Mutating a nanobody against a cysteine hydrolase

The target, a cysteine hydrolase from Alphaproteobacteria: MNNINAAPSAHDNTALKLLHETRSALLVVDMQVDFCSADGYVASLGLNPAPCRDIVPSLLEFIDGARSNEIPVLWVLANYDDALVPPTFLRRKREAGIDRDCCIPGTDGFEPYGVSPAEGEHQFIKHSYSAFTNPEFEKHLRSTNIETLVFAGVQTNVCIEATLRDAYNRGFHVVVAEDCVASHSPLLHESTLQNVRVLLGNVAPAIDIQSAWQKNIQTHKKEA

The starting nanobody: EVQVVESGGGLVQPGGSLRLSCAASGFTSGFKILSIGWYRQAPGNQHERVAIINLNGRTFYPDSVKGRFTISRDNAKNTGYLQMNSLKSEDTAVYYCATDMIITPREVLDYWGQGTQVTVSS

Co-folded model of the target and the binder:
Amino acid sequence: MNNINAAPSAHDNTALKLLHETRSALLVVDMQVDFCSADGYVASLGLNPAPCRDIVPSLLEFIDGARSNEIPVLWVLANYDDALVPPTFLRRKREAGIDRDCCIPGTDGFEPYGVSPAEGEHQFIKHSYSAFTNPEFEKHLRSTNIETLVFAGVQTNVCIEATLRDAYNRGFHVVVAEDCVASHSPLLHESTLQNVRVLLGNVAPAIDIQSAWQKNIQTHKKEA
Amino acid sequence: EVQVVESGGGLVQPGGSLRLSCAASGFTSGFKILSIGWYRQAPGNQHERVAIINLNGRTFYPDSVKGRFTISRDNAKNTGYLQMNSLKSEDTAVYYCATDMIITPREVLDYWGQGTQVTVSS
Repeated sequence: MNNINAAPSAHDNTALKLLHETRSALLVVDMQVDFCSADGYVASLGLNPAPCRDIVPSLLEFIDGARSNEIPVLWVLANYDDALVPPTFLRRKREAGIDRDCCIPGTDGFEPYGVSPAEGEHQFIKHSYSAFTNPEFEKHLRSTNIETLVFAGVQTNVCIEATLRDAYNRGFHVVVAEDCVASHSPLLHESTLQNVRVLLGNVAPAIDIQSAWQKNIQTHKKEA
Repeated sequence: EVQVVESGGGLVQPGGSLRLSCAASGFTSGFKILSIGWYRQAPGNQHERVAIINLNGRTFYPDSVKGRFTISRDNAKNTGYLQMNSLKSEDTAVYYCATDMIITPREVLDYWGQGTQVTVSS
């Protein structure tokens, strides 16, 4: 039985060891106007988008850190067009009485919020919660030998959680940047992070993850 | 303190043009303007967003003004602009500039100007 009392609180550098030993990518999920803006879809449902908006400063620094350390940055964007979402998604939308569309390409709501892909960074469109519902996503991870996914973006308890559970089940290591994920629901956000800590991977501050990436770069330079 | 100030409103005849400016000031180092939007409100109506430009320079307009209004930004001057052409009487309103900004390291905050009157009448 695993020793729950031995959970890493701020010691062992467990995420550091993993990031030294494996090839990782930073995955930025659903940082879009419709999720993060006061004028967006989440706000139109009467939910509070501010937690998702407020990670933008930390996430900008984290993305810059990934780029500076030559870590691939991968982008996941939702397109929840009624014609493209699964029947179960559409049924729940209708049962909730939701008429507004989310994340439609060509609208402001689809556009990246506060952060954006750089030239050459791959983008994957999804029509449901998990990025793995787009088969090109896993194909890309395998063809580029990515072993570890570092998660950032929104929402912690929805698209982040769905994607990280699929990643775990498909044999990818999971690291969550705890100050670069957010949800409109603080309770559900914390619940997801606890489940990751207990069962699925590691949760660490973005600065500790960046430190692990920097040491990896220094090792490669010495060997060259 | 951070301020957003509109200018450029006035009286114009139908078919005329106006250019509105939205200047942001009062920052400490480390700030970044994410989006600049223009909103209008006529008496008795809800406000309407008529243009937005995001950090990447992409722009969006409702059908009511598309093709007539053009938003732009000058990041070096922390200023946004709304070029309004082919103005109609229904464009008469108070026009507000709104921005959301990173105020490092704290959070993202929304800032609104005081509004500038645009009147289109013959």

The site combines helices and loops. On the target, it offers acidic side chains (Asp39, Asp54, Asp108, Glu111), the basic Arg53, and nonpolar surface at Val33, Val56, Pro57, Tyr113 and Gly114. Numbering runs sequentially along each chain, with no antibody scheme applied. Target residues are marked as such, and all others belong to the nanobody.

Each variant is built on the best design so far, called the reference, and compared with it. All structures and effects here are model predictions, untested by experiment.

Problem: What does F60E+V108L do, placing an acid in CDR2 and a longer aliphatic side chain in CDR3?

Solution: It is expected to hurt greatly. In the reference, Phe60 lies against target Thr107, Asp108 and Glu111. Val108 rests on target Arg53 and Pro57, with backbone hydrogen bonds to target Arg53 and Asp54. The variant cannot be placed reliably. Glutamate may be repelled by the nearby acids, but either mutation could be responsible. Neither is kept.

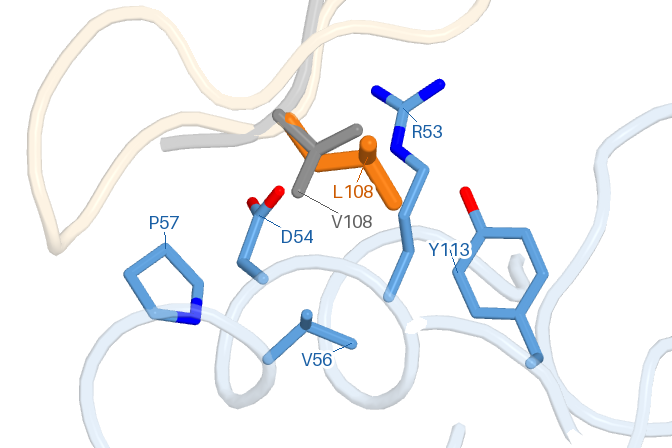
V108L laid onto the reference pose near target Arg53, Asp54 and Pro57, with the old side chain gray, the new one orange and target residues blue. In every panel, a dashed line is a polar contact in that particular model; only those that persist from model to model count as bonds in the text.

Problem: R58K+D100E changes side chains in CDR2 and CDR3 while preserving their charges. What follows?

Solution: The pair is expected to help, and it becomes the reference. Lys58 keeps arginine's packing and salt bridge with target Glu111. Glu100, like aspartate, touches target Tyr113 and hydrogen bonds to it. Glutamate's longer reach may improve the geometry, but the unchanged contacts do not show which mutation matters.

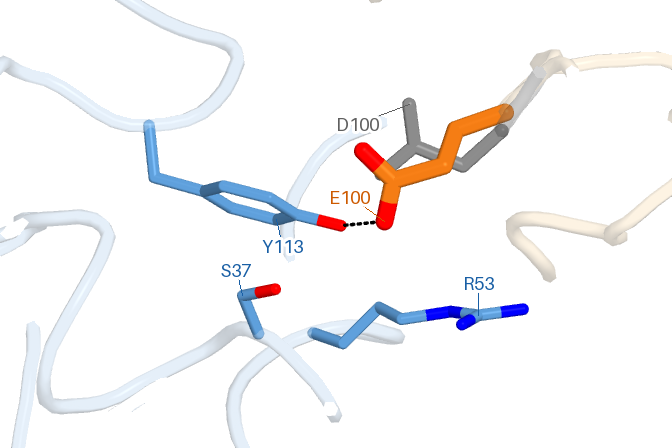
D100E with target Ser37, Arg53 and Tyr113.

Problem: How does L109W, which brings an indole ring into CDR3, fare?

Solution: This mutation is expected to hurt badly and is dropped. Leu109 only grazes target Arg53, yet with tryptophan no dependable binding mode emerges. So small a contact does not explain the loss. Perhaps the large ring disturbs the shape of CDR3.

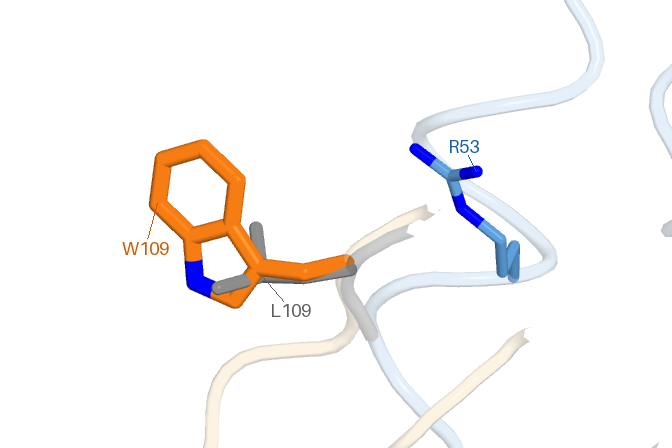
L109W beside target Arg53.

Problem: What is the effect of K58G+F60H, both in CDR2?

Solution: Together they are expected to hurt severely, so the reference stands. Lys58 pairs with target Glu111, and Phe60 covers that residue along with target Thr107 and Asp108. The variant's position on the target is uncertain. Glycine cannot form the salt bridge, and histidine is smaller and more polar than phenylalanine, so both may contribute.

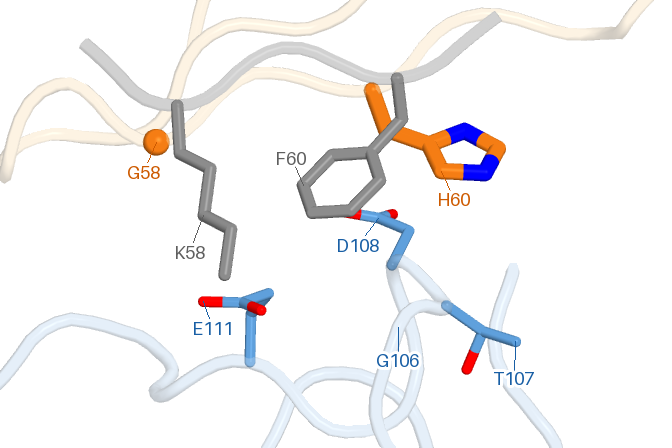
K58G+F60H with target Gly106, Thr107, Asp108 and Glu111.

Problem: F60Y adds a hydroxyl to the CDR2 ring. What does that do?

Solution: It is expected to hurt, and Phe60 stays. Tyrosine preserves the packing against target Thr107, Asp108 and Glu111 and adds a hydrogen bond to that glutamate, while Leu34 gains contact with target Val56. These gains do not explain the result. One possibility is that stripping water from the hydroxyl costs more than the new bond returns.

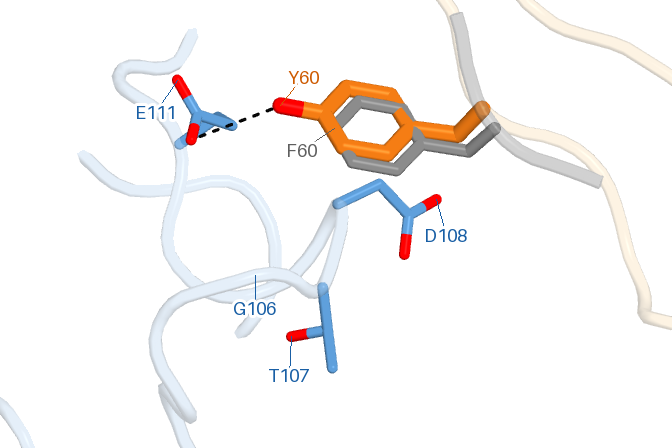
F60Y with target Thr107, Asp108 and Glu111.

Problem: What happens with L34S, a small polar residue in CDR1?

Solution: Serine is expected to hurt a great deal and is not adopted. Leu34 sits against target Gly114, whereas the variant finds no convincing placement. Glycine leaves its backbone open to a neighbor's side chain, and serine is probably too short to cover it.

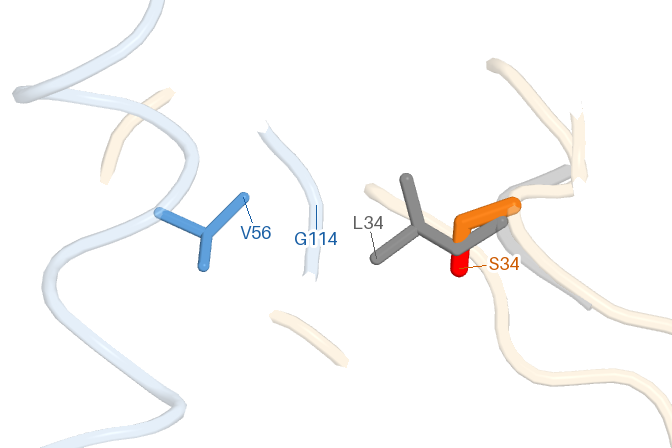
L34S laid onto the reference pose near target Val56 and Gly114.

Problem: How does N56G+D110T, spanning CDR2 and CDR3, compare with the reference?

Solution: The combination is expected to hurt greatly and is discarded. Asn56 only brushes target Ser116, but Asp110 forms a salt bridge with target Arg53. No trustworthy complex is predicted for the variant. Losing the charge is a plausible cause, although glycine could also loosen CDR2.

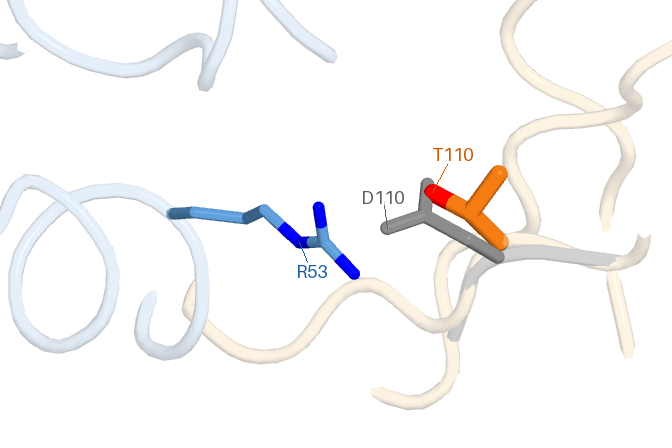
D110T laid onto the reference pose beside target Arg53.

Problem: S35R puts a long, positive side chain in CDR1. What is the result?

Solution: Arginine is expected to help greatly, and this variant becomes the reference. Ser35 has no consistent contact with the target. Arg35 reaches target Val33 and Tyr113 and forms a salt bridge with target Asp108. It likely suits this spot because its hydrocarbon stem can cover nonpolar surface while its charged tip meets an acid.

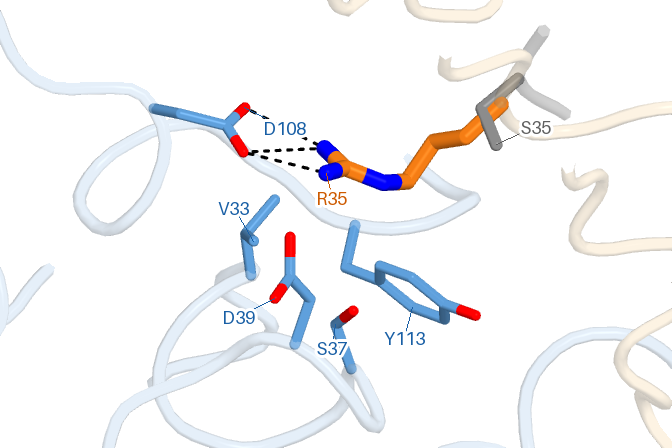
S35R with target Val33, Ser37, Asp39, Asp108 and Tyr113.

Problem: With Arg35 in place, what does L34G do next door?

Solution: It is expected to hurt badly, so Leu34 remains. Leucine now lies against target Tyr113 and Gly114, while glycine makes no lasting contact. Glu100 loses a salt bridge it has in the reference with target Arg53, and Val108 loses its backbone hydrogen bond to target Asp54. New contacts do not compensate: Arg35 hydrogen bonds to target Ser37, Ile52 meets target Asp108, and Val108 meets target Val56. As with serine, the loss of nonpolar bulk is the likely cause.

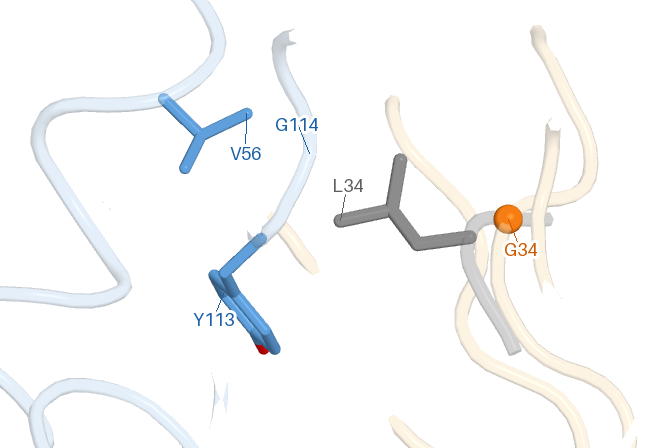
L34G with target Val56, Tyr113 and Gly114.

Problem: R106K exchanges one basic residue for another in CDR3. What comes of it?

Solution: The swap is expected to make little difference and is not carried forward. Both side chains merely skim target Asp54 and Pro57, which suggests that neither contributes much directly.

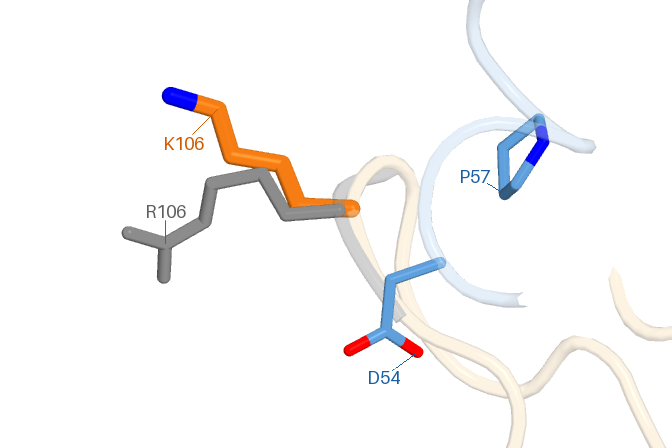
R106K near target Asp54 and Pro57.

Problem: How does the design respond to V108W, an aromatic substitution in CDR3?

Solution: Tryptophan is expected to hurt severely, and Val108 is retained. Trp108 still touches target Arg53 and reaches target Tyr113, but valine's backbone hydrogen bonds to target Arg53 and Asp54 disappear. Glu100 loses its salt bridge with target Arg53 and its packing against target Tyr113, although Arg106 gains a hydrogen bond to target Ser58. The ring seems to push the loop out of a close fit.

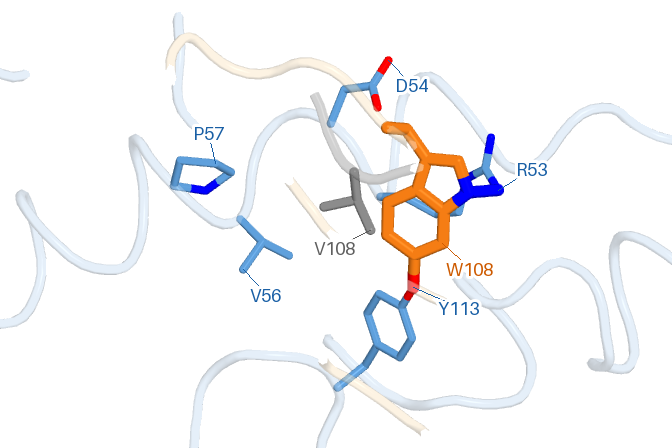
V108W with target Arg53, Asp54, Pro57 and Tyr113.

Problem: I103V+T104S trims a carbon from each of two CDR3 neighbors. What is the effect?

Solution: This trimming is expected to help, giving a new reference. Neither Ile103 nor Val103 engages the target steadily, and Ser104, like threonine, only grazes target Pro57. Elsewhere, Val108 gains packing against that proline. Smaller side chains may let the loop settle, but neither mutation can be credited separately.

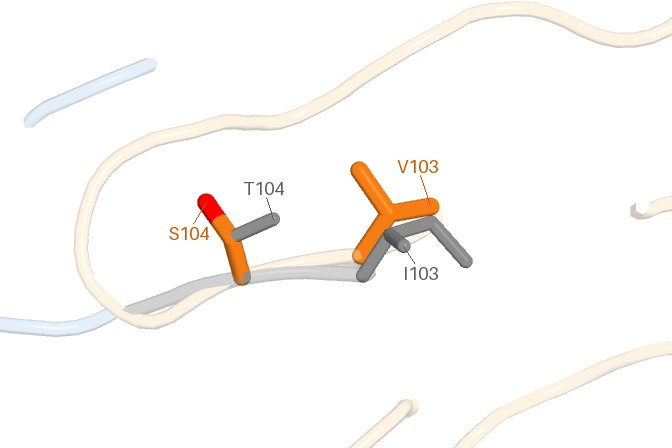
I103V+T104S, with no target residue near enough to be drawn.

Problem: What does N56Q+E107K do, lengthening a CDR2 amide and reversing a CDR3 charge?

Solution: It is expected to be roughly neutral, so the reference holds. Asn56 scarcely reaches target Glu111, and Glu107 skims target Asp54 and Pro57. In the variant, Gln56 hydrogen bonds to target Ser116, Lys107 lies against target Asp54 in a salt bridge, and Arg35 gains a hydrogen bond to target Ser37. However, Asn54 loses its hydrogen bond to target Asp108, and Glu100 its salt bridge with target Arg53. Gains and losses may cancel.

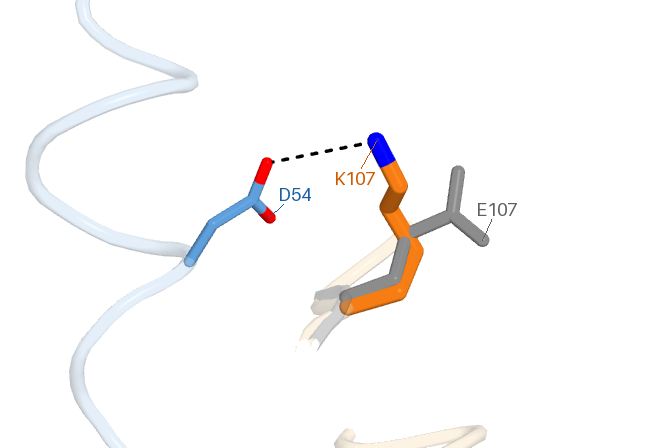
E107K beside target Asp54.

Problem: L55F+R106K combines an aromatic ring in CDR2 with lysine in CDR3. How does it fare?

Solution: No appreciable change is expected, and neither mutation is kept. Leu55 just reaches target Gly114, whereas Phe55 spreads along the target from Pro112 through Ser116. Lys106, like arginine, stays in marginal contact with target Asp54 and Pro57. The contacts do not explain why the broader packing brings no benefit.

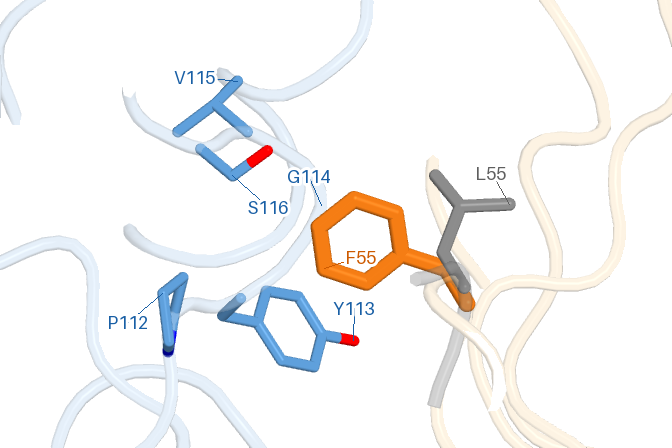
L55F with target residues Pro112 through Ser116.

Problem: What follows from I102L+R106H, both in CDR3?

Solution: The pair is expected to hurt greatly and is set aside. Ile102 rests on target Pro57, while Arg106 only brushes that proline and target Asp54. The variant has no reliable bound arrangement. Leucine's different branching may spoil the fit, or histidine may alter the loop, and the two cannot be separated here.

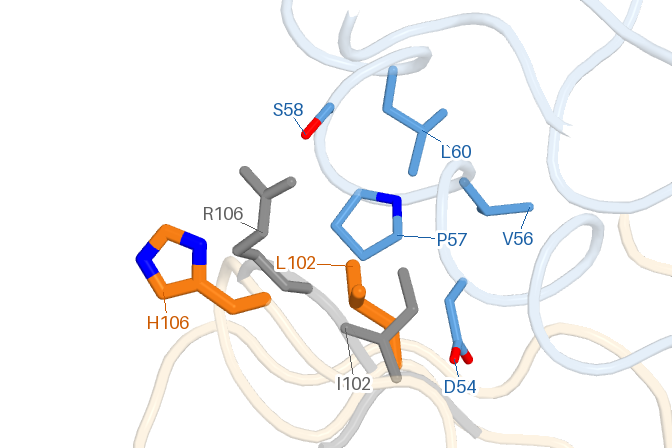
I102L+R106H with target Asp54, Val56, Pro57, Ser58 and Leu60.

Problem: What does N56Q in CDR2 do alone?

Solution: It is expected neither to help nor to hurt, and Asn56 stays. A faint contact with target Glu111 again gives way to a hydrogen bond with target Ser116. Arg35 again bonds to target Ser37, while the links from Asn54 to target Asp108 and from Glu100 to target Arg53 are lost. Glutamine alone thus reproduces the earlier trade, suggesting that the Lys107 salt bridge adds little.

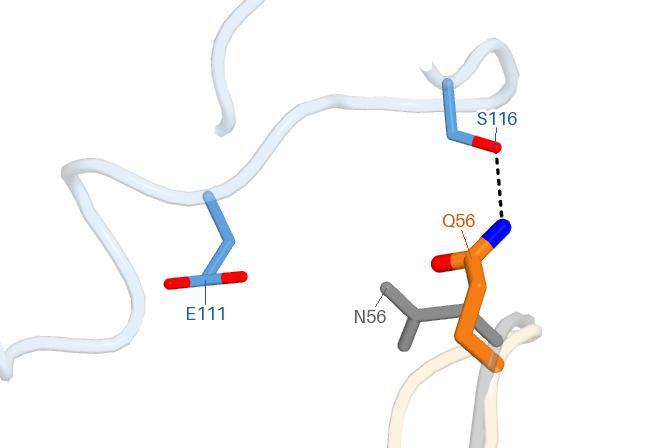
N56Q with target Glu111 and Ser116.

Problem: How does V108W behave now that CDR3 carries Val103 and Ser104?

Solution: Here too it is expected to hurt severely, and the reference is unchanged. Trp108 contacts target Arg53, Val56 and Tyr113, but gives up valine's packing against target Pro57 and the backbone hydrogen bonds to target Arg53 and Asp54. Leu34 and Arg35 both lose contact with target Tyr113, and Glu100 loses its salt bridge with target Arg53. In both backgrounds, tryptophan appears to reach the tyrosine at its neighbors' expense.

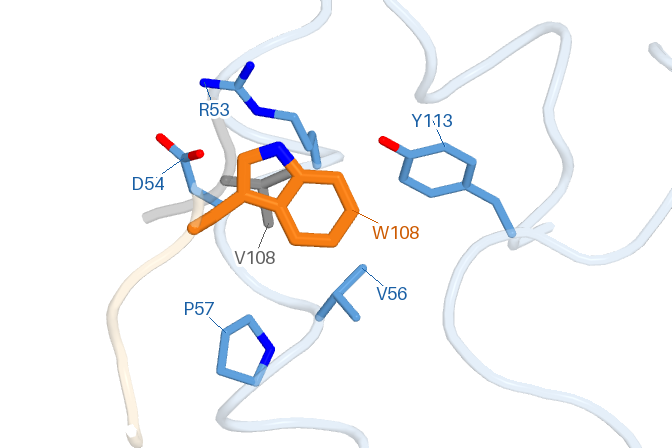
V108W with target Arg53, Asp54, Val56, Pro57 and Tyr113.

The best design overall carries S35R+R58K+D100E+I103V+T104S. Together these mutations are expected to help greatly relative to the start, and the interface is predicted with confidence.

Its sequence: EVQVVESGGGLVQPGGSLRLSCAASGFTSGFKILRIGWYRQAPGNQHERVAIINLNGKTFYPDSVKGRFTISRDNAKNTGYLQMNSLKSEDTAVYYCATEMIVSPREVLDYWGQGTQVTVSS

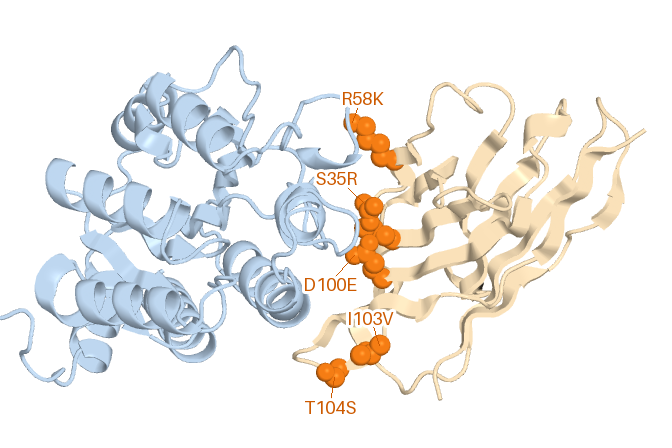
The whole final complex, with the target pale blue, the nanobody pale orange and the side chains that differ from the start as orange spheres.

The predictions favor a binder that matches the site's charges. Arg35 and framework Arg49 pair with target Asp108, Arg49 also pairs with target Asp39, and Lys58 meets target Glu111. The acids Glu100 and Asp110 face target Arg53. Hydrogen bonds support these pairs, running from framework Tyr39 to target Asp39, from Asn54 to target Asp108, and from Glu100 to target Ser37 and Tyr113. Arginine at 35 is the clearest gain traceable to a single mutation.

They also favor nonpolar side chains of fitting size: Leu34 against target Tyr113 and Gly114, Phe60 over target Thr107, Asp108 and Glu111, and Ile102 and Val108 against target Pro57. Compact Val108 also keeps its backbone hydrogen bonds, and the smaller Val103 and Ser104 are preferred as a pair.

The predictions argue against shrinking Leu34, making Phe60 more polar, or placing tryptophan at nanobody position 108 or 109. Removing the charge of Lys58 or Asp110, or altering Ile102, also looks risky, although that evidence comes only from paired mutations. Extra contacts from nanobody positions 55, 56 and 107 bring no clear predicted gain, so a new contact is best weighed against what it displaces.